Q: The target is a DUF190 domain-containing protein from Sciscionella, possibly just one domain of it: MERVRLTIYVSDRETWHGAPLYAEIVHRARRAGLAGATVQHGIEGFGTHRRVHTEHVFRLNDELPMVITIVDEAEPVSEFVRDLEELPLEGMMTLEHVELLEH

The starting binder is an antibody Fv: VH: EVQLVESGGGLVQPGGSLRLSCAASGFTVNGLDYHWVRQAPGKGLEWVASISSNGGSTSYADSVKGRFTISADTSKNTAYLQMNSLRAEDTAVYYCARSINFRPPDSPRGMPFSYWGQGTLVTVSS VL: DIQMTQSPSSLSASVGDRVTITCRASQSIDSYLAWYQQKPGKAPKLLIYSASRLASGVPSRFSGSRSGTDFTLTISSLQPEDFATYYCQQYDSGYTFGQGTKVEIK

Backbone model:
């Protein structure tokens, strides 16, 4: 089966109905029956707003980049991306074809 | 706010030609294929043609090969179906559909059709 | 080419009934099968993909299953909005729709 890696970049400050947007994306991935989702905190980065985002102590309330990674079959991942269309995603999404190693 | 809007349907005599358009708007991702699906009055769905998102790969149902040509203009977010040598059996509502195609470029497999327009009626009457 | 044979061609049912629609492929298509719902005068809507996975926003009363080349769409408790025509579609090699199953009020 063809496998893909979907990577979604969002700010930790973006929200959906009062909850963090990254958490909503993970909940939707779970409800869709995807194999899993991994969320990583970015330490520093910038996006479409050209503002550097960092967790340095002196910048309380600064946005932090979050990276969500999903690896699954092409079909469920494509349907998941369709499900995300209603969400106010301002970050980028990337797609990569991958080979799952057996062990 | 994803939309697909078909246009260009109408009444045409057998042997005539029509060009259908499918205007796409509101898509936030690339890599979507276009499909044309038709439905004769009171009948089921019939796949007609598909084109890859980059325009590099086309496919056709046997019933329309040589008569219909699918194309896409990515700068206008629009796909087209050029229908030539029309026959009475081509009378149908023509739907535009799209799929997010994440398969590798060399994969022979398709994807389910996740987006549909409202259709445009083509009537071919003798 | 792959043919999809759908049965029954029509059925009558009441709200609350369990409804089962079958589609058979003329050859193996693995699980590359979708189900669509179409109401009169409307475009089809994707219900099921990969034989058994629910599309986003589709109620859980819909389910799909596969046994070899036989595919089944089940509606566990029919609702008024479920009276429609249902189509299967293979997408393993090209695209082929079944003939459709019309679900009507008894």
């Amino acid at each position: 089966m063809e496998r893909v890696r979907l990577t979604i970049y969002v700010s930790d400050r973006e929200t959906w109905h009062g909850a963090p947007l990254y958490a909503e994306i993970v909940h939707r991935a779970r409800r869709a029956g995807l194999a899993g989702a991994t969320v990583q905190h970015g330490i520093e980065g910038f996006g479409t707003h050209r503002r550097v985002h960092t967790e340095h102590v002196f910048r309380l309330n600064d946005e932090l980049p979050m990276v969500i990674t999903i690896v699954d079959e092409a079909e469920p991942v494509s349907e998941f991306v369709r499900d995300l269309e209603e969400l106010p995603l301002e970050g980028m999404m990337t797609l990569e074809h991958v080979e799952l190693l057996e062990h | 706010e994803v939309q697909l809007v078909e246009s260009g349907g109408g009444l045409v005599q057998p042997g005539g030609s029509l060009r259908l358009s499918c205007a796409a708007s509101g898509f936030t991702v690339n890599g979507l294929d276009y499909h044309w699906v038709r439905q004769a009055p009171g009948k089921g769905l019939e796949w007609v043609a598909s084109i890859s998102s980059n325009g590099g790969s086309t496919s056709y149902a046997d019933s329309v090969k040589g008569r219909f040509t699918i194309s896409a203009d990515t700068s206008k977010n629009t796909a087209y179906l050029q229908m030539n040598s029309l026959r009475a059996e081509d009378t149908a509502v023509y739907y535009c559909a799209r799929s997010i195609n994440f398969r590798p470029p060399d994969s022979p497999r398709g994807m389910p059709f996740s987006y549909w327009g409202q259709g445009t009626l083509v009537t071919v009457s003798s | 080419d792959i043919q999809m044979t759908q049965s029954p061609s029509s059925l009558s049912a009441s709200v609350g009934d369990r409804v089962t629609i079958t589609c058979r492929a003329s050859q193996s298509i693995d699980s590359y099968l979708a189900w669509y719902q179409q109401k009169p005068g409307k475009a089809p809507k994707l219900l099921i993909y990969s034989a058994s996975r629910l599309a986003s926003g589709v109620p859980s009363r819909f389910s799909g299953s596969r046994s070899g080349t036989d595919f089944t769409l089940t509606i566990s408790s029919l609702q008024p909005e479920d009276f429609a025509t249902y189509y299967c579609q293979q997408y393993d090699s090209g695209y082929t729709f079944g003939q459709g199953t019309k679900v009507e009020i008894k």

Where does it sit?

A: Mainly on a helical target stretch from E75 to E85, which mixes acidic residues with nonpolar ones, and on neighboring strand residues E2, L95 and H97. Heavy-chain CDR-H3 and the region around light-chain CDR-L2 supply most contacts. Numbering is sequential along each chain. All structures and binding outcomes here are predicted, not measured.

Q: What comes of heavy-chain S to D at position 53 with M to G at position 111?

A: Predicted binding is greatly reduced, and no reliable pose emerges. Heavy-chain S53 has no stable target contact, whereas M111 rests against target E75. Glycine removes that side chain and may loosen CDR-H3, but the two mutations' effects cannot be separated.

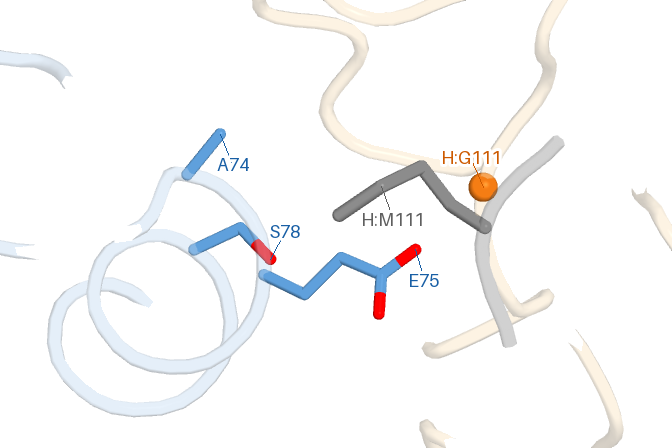
Heavy-chain M to G at position 111 near target A74, E75 and S78, with the old side chain gray, the new one orange and target residues blue. These views use one predicted model apiece and draw its polar contacts as dashes; some don't hold up in repeat predictions, and the text doesn't count them.

Q: And light-chain Y to F at position 49 with A to R at position 55?

A: The modelled interface improves, making this the running best. At framework position 49, phenylalanine covers target E75, P76 and E79 as tyrosine does. At CDR-L2 position 55, alanine only grazes the target, while arginine forms a salt bridge with E79 and lies against R82. That pairing plausibly outweighs repulsion from R82, though neither mutation is tested alone.

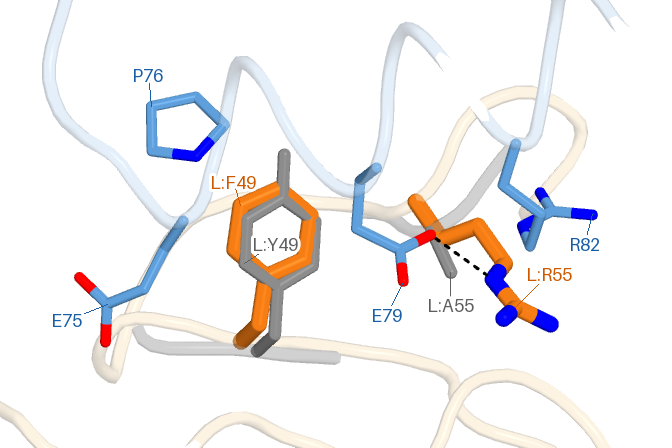
Light-chain Y to F at position 49 and A to R at position 55, with target E75, P76, E79 and R82.

Q: What about heavy-chain R to I at position 103?

A: Computed binding goes down, so arginine stays. This CDR-H3 residue makes salt bridges with target E2 and E75. Isoleucine touches E2 but cannot balance either charge, which probably explains the loss.

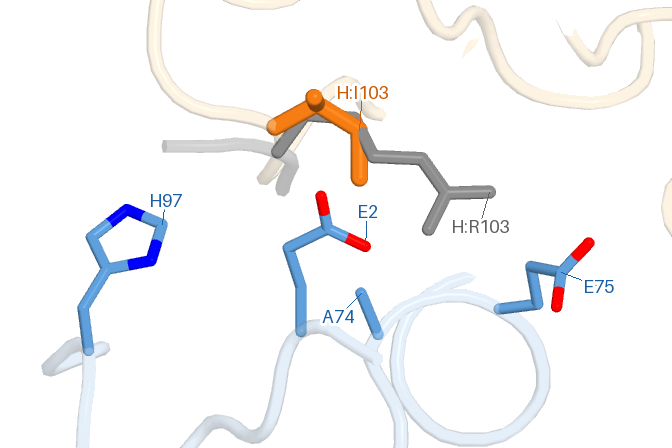
Heavy-chain R to I at position 103, with target E2, A74, E75 and H97.

Q: How does light-chain R to F at position 53 fare?

A: It is predicted to be strongly deleterious, leaving the binder's placement uncertain. The CDR-L2 arginine hydrogen-bonds to the backbone of target A32 and G33 and leans on P76. A phenyl ring cannot donate those bonds, a likely reason for the drop.

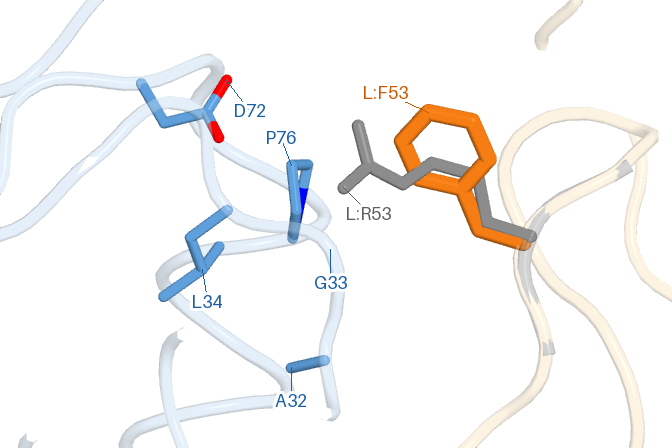
Light-chain R to F at position 53, overlaid on the earlier pose, with target A32, G33, D72 and P76.

Q: And heavy-chain V to T at position 29?

A: Predicted binding is essentially unchanged, and valine is retained. In CDR-H1 it sits against target V81, while the similarly sized, more polar threonine only brushes V81 and M93. This contact seems to tolerate some loosening.

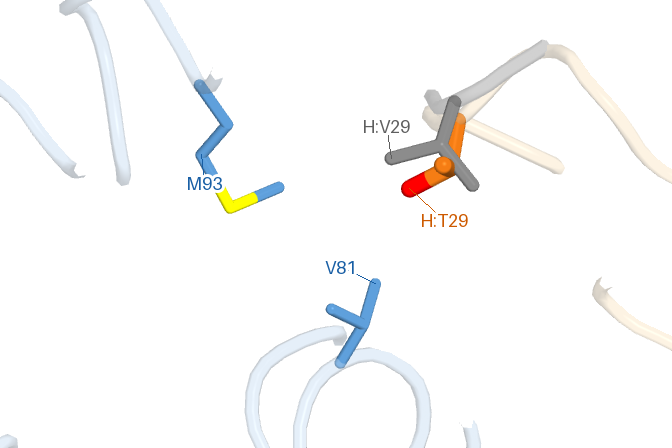
Heavy-chain V to T at position 29, with target V81 and M93.

Q: What follows from heavy-chain F to V at position 102 with S to V at position 114?

A: Computed binding goes down sharply, with no dependable pose. Heavy-chain F102 covers target V77, S78, V81 and L95, and heavy-chain S114 hydrogen-bonds to target E79. Valine may be too short for the first role and lacks a hydroxyl for the second. Either could be responsible.

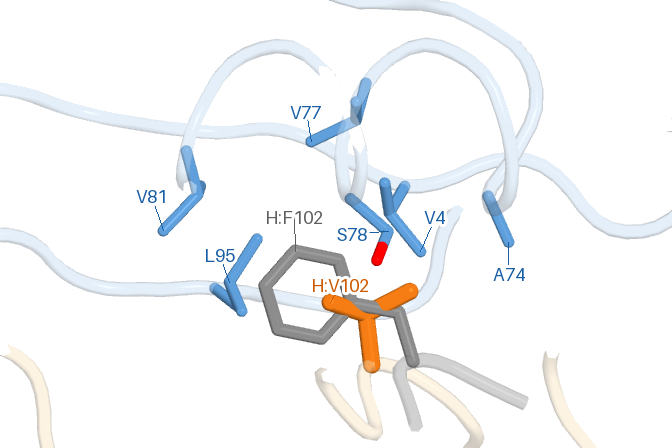
Heavy-chain F to V at position 102, with target V77, S78, V81 and L95.

Q: What does light-chain R to H at position 55 do?

A: The modelled interface deteriorates. Histidine still contacts target R82, but offers E79 a hydrogen bond in place of the salt bridge. Since histidine is mostly uncharged, this suggests that arginine's charge matters here.

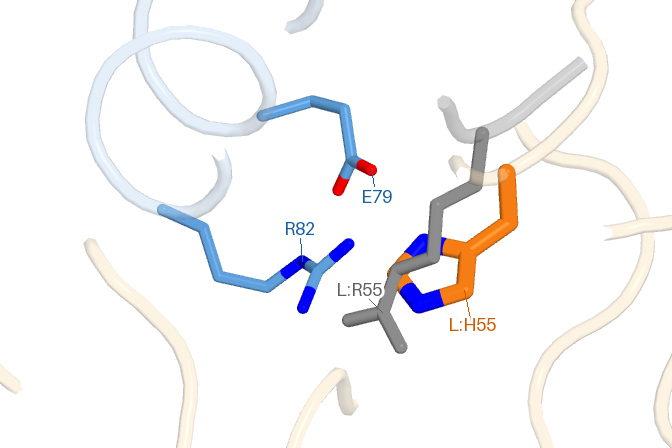
Light-chain R to H at position 55, with target E79 and R82.

Q: And heavy-chain T to K at position 28?

A: Predicted binding is improved, and the mutation joins the running best. Threonine at this CDR-H1 position makes no lasting contact. The longer lysine hydrogen-bonds to the backbone of target E85, apparently adding an anchor at the site's edge.

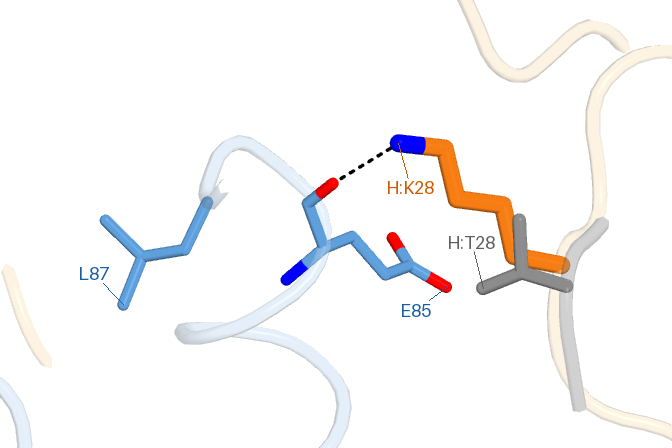
Heavy-chain T to K at position 28, with target E85 and L87.

Q: What about light-chain F to Y at position 49 with R to A at position 55?

A: This return to the starting residues is predicted to be deleterious. Either ring contacts the same target residues, but alanine gives up the salt bridge to target E79, and heavy-chain S114 also loses its bond to E79. That points toward position 55, without isolating it.

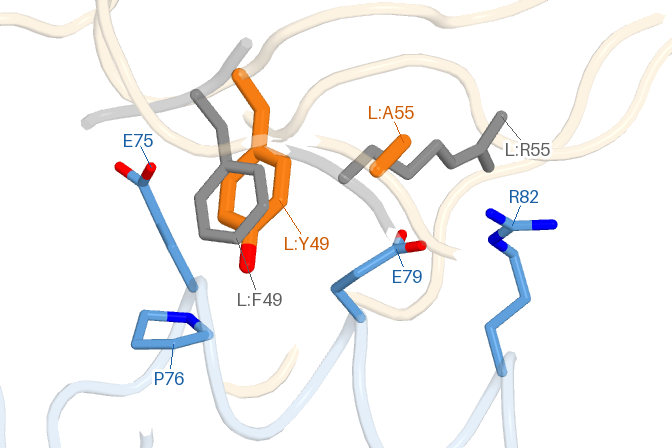
Light-chain F to Y at position 49 and R to A at position 55, with target E75, P76, E79 and R82.

Q: Suppose heavy-chain R to Y at position 103 accompanies light-chain R to A at position 55?

A: Predicted binding is greatly reduced. Tyrosine merely lies against target E2, and alanine hardly reaches target E79. The salt bridges these positions make to E2, E75 and E79 all disappear, probably leaving the acidic surface poorly complemented.

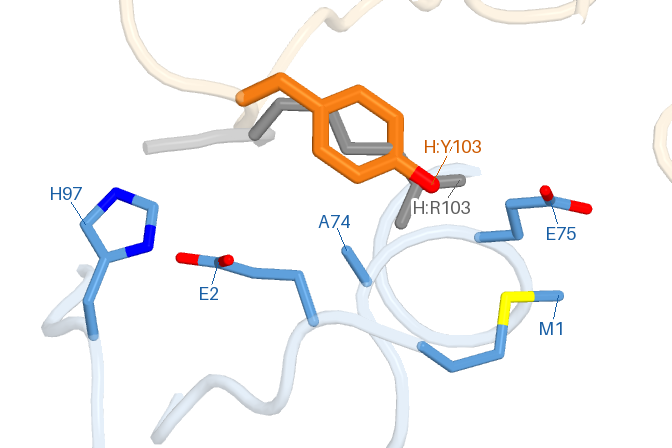
Heavy-chain R to Y at position 103, with target E2, A74, E75 and H97.

Q: How about heavy-chain I to R at position 100 with R to F at position 109?

A: The modelled interface deteriorates severely, and the variant cannot be placed with confidence. Within CDR-H3, I100 nestles against target S78, V81 and R82, while heavy-chain R109 only skims target E2. A long, positive side chain may fit badly beside V81 and R82, although the phenylalanine could contribute too.

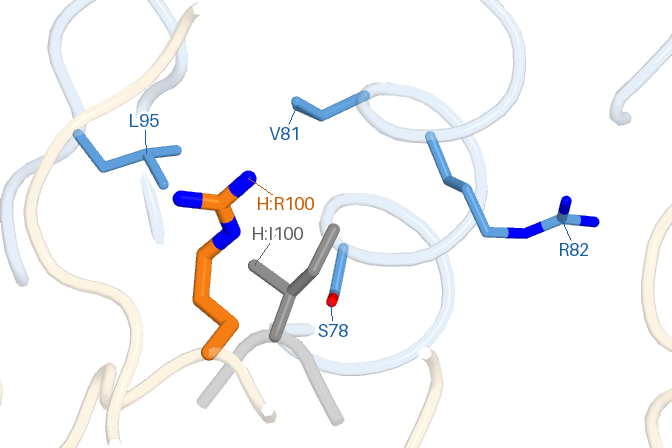
Heavy-chain I to R at position 100, with target S78, V81, R82 and L95.

Q: And heavy-chain S to R at position 107 with R to H at position 109?

A: Computed binding goes down. Serine's hydrogen bond to target E2 is lost, the new arginine finds no consistent partner, and histidine only grazes target E75. Heavy-chain D106 also ends up near the like-charged target E2. Simply placing arginine near acidic residues seems insufficient.

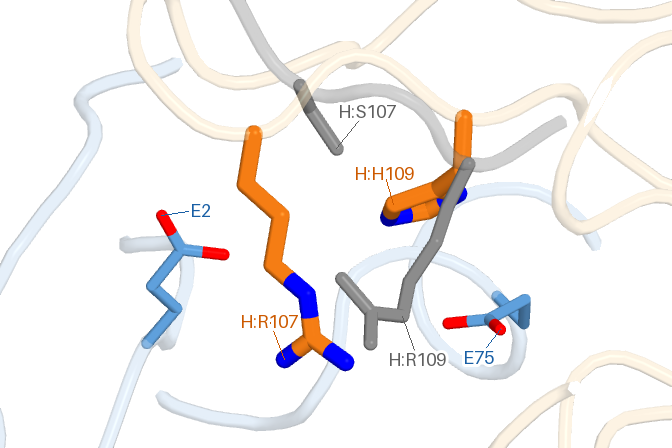
Heavy-chain S to R at position 107 and R to H at position 109, with target E2 and E75.

Q: What happens with heavy-chain F to L at position 102 and light-chain S to Y at position 56?

A: The pair is predicted to be beneficial, and both enter the running best. Leucine keeps the contacts with target V77, S78 and L95 and the backbone hydrogen bond to H97, but loses A74 and V81. Tyrosine trades serine's hydrogen bond to target D83 for packing against R31. Contacts also shift elsewhere, so the source of the gain is unclear.

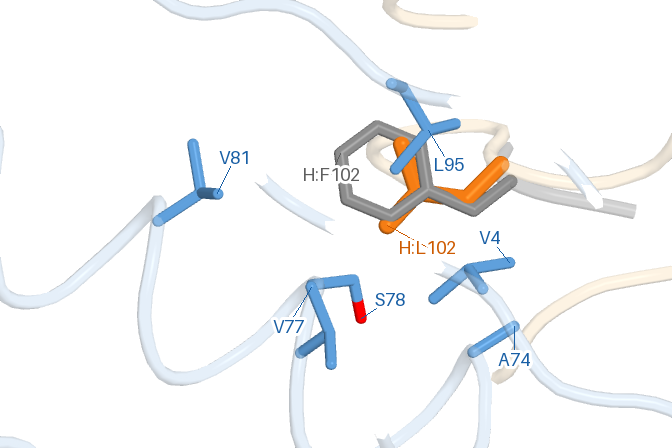
Heavy-chain F to L at position 102, with target A74, V77, S78, V81 and L95.

Q: And heavy-chain S to Q at position 114?

A: Computed binding goes up, and this variant becomes the running best. The CDR-H3 serine bonds only to target E79. Glutamine keeps that partner, hydrogen-bonds to both the side chain and backbone of target S78, and rests on R82. Its longer reach and its amide, both donor and acceptor, appear to suit this polar patch.

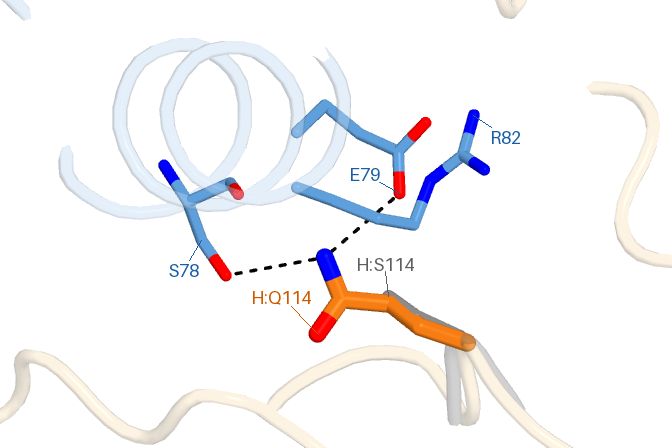
Heavy-chain S to Q at position 114, with target S78, E79 and R82.

Q: What about light-chain Y to W at position 32 with R to H at position 55?

A: Predicted binding is much reduced. Tryptophan in CDR-L1 meets target E75 as tyrosine does, while histidine again replaces the salt bridge to target E79 with a hydrogen bond. Light-chain Y56 also leaves target R31. Histidine's earlier result makes it a likely contributor, and the bulkier ring may add to the cost.

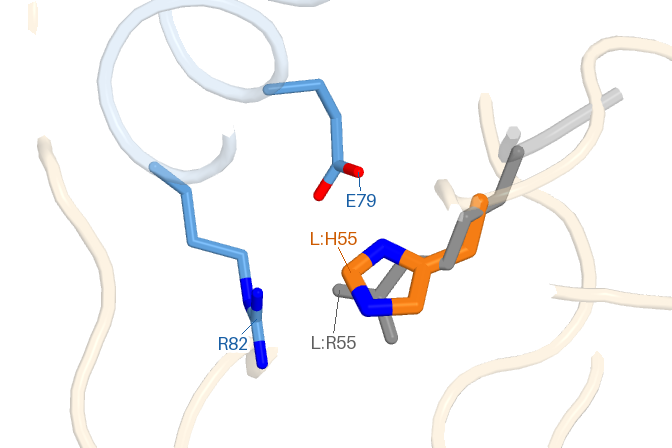
Light-chain R to H at position 55, with target E79 and R82.

Q: How does light-chain F to M at position 49 fare?

A: It is predicted to be roughly neutral, so phenylalanine stays. Methionine covers the same target residues, E75, P76 and E79, suggesting that this packing does not require a ring.

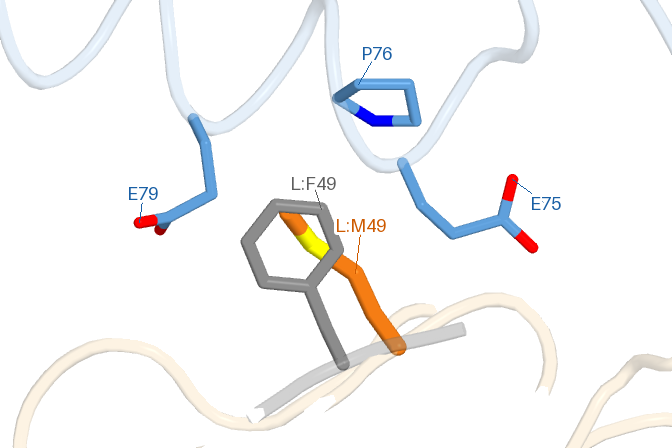
Light-chain F to M at position 49, with target E75, P76 and E79.

Q: Which design is best overall?

A: The one carrying heavy-chain K28, L102 and Q114 with light-chain F49, R55 and Y56. Its predicted binding is greatly improved over the start, and its interface is modelled with confidence.

Its sequence is: VH: EVQLVESGGGLVQPGGSLRLSCAASGFKVNGLDYHWVRQAPGKGLEWVASISSNGGSTSYADSVKGRFTISADTSKNTAYLQMNSLRAEDTAVYYCARSINLRPPDSPRGMPFQYWGQGTLVTVSS VL: DIQMTQSPSSLSASVGDRVTITCRASQSIDSYLAWYQQKPGKAPKLLIFSASRLRYGVPSRFSGSRSGTDFTLTISSLQPEDFATYYCQQYDSGYTFGQGTKVEIK

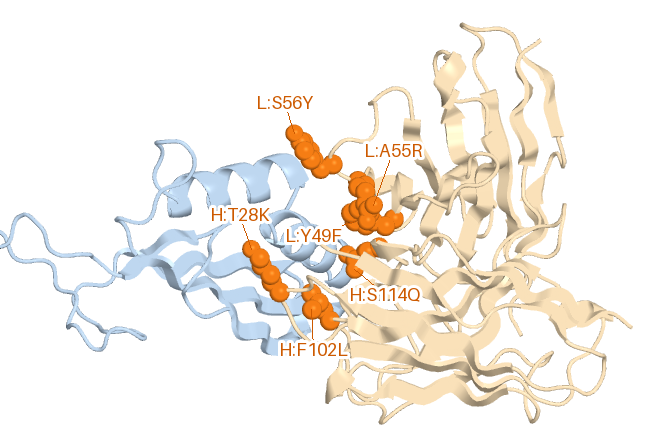
The whole final complex, with the target pale blue, the binder pale orange and side chains that differ from the start as orange spheres.

Q: What does this target want from a binder?

A: The predictions favor arginines that reach specific partners: heavy-chain R103 at target E75, light-chain R55 at target E79, and light-chain R53 at target D72 and the G33 backbone. Replacing any one alone reduces predicted binding.

They also favor nonpolar packing, with heavy-chain I100 against target V81, leucine or phenylalanine at heavy-chain position 102 over target V77 and L95, and phenylalanine or methionine at light-chain position 49. Long hydrogen-bonding side chains add to this: heavy-chain Q114 at target S78 and E79, and heavy-chain K28 at the backbone of target E85.

The clearest thing to avoid is losing those arginines. Shrinking heavy-chain position 102 to valine or 111 to glycine, putting charge at 100, or removing the hydrogen bonds at 107 or 114 also looks unfavorable, though that evidence comes only from paired mutations.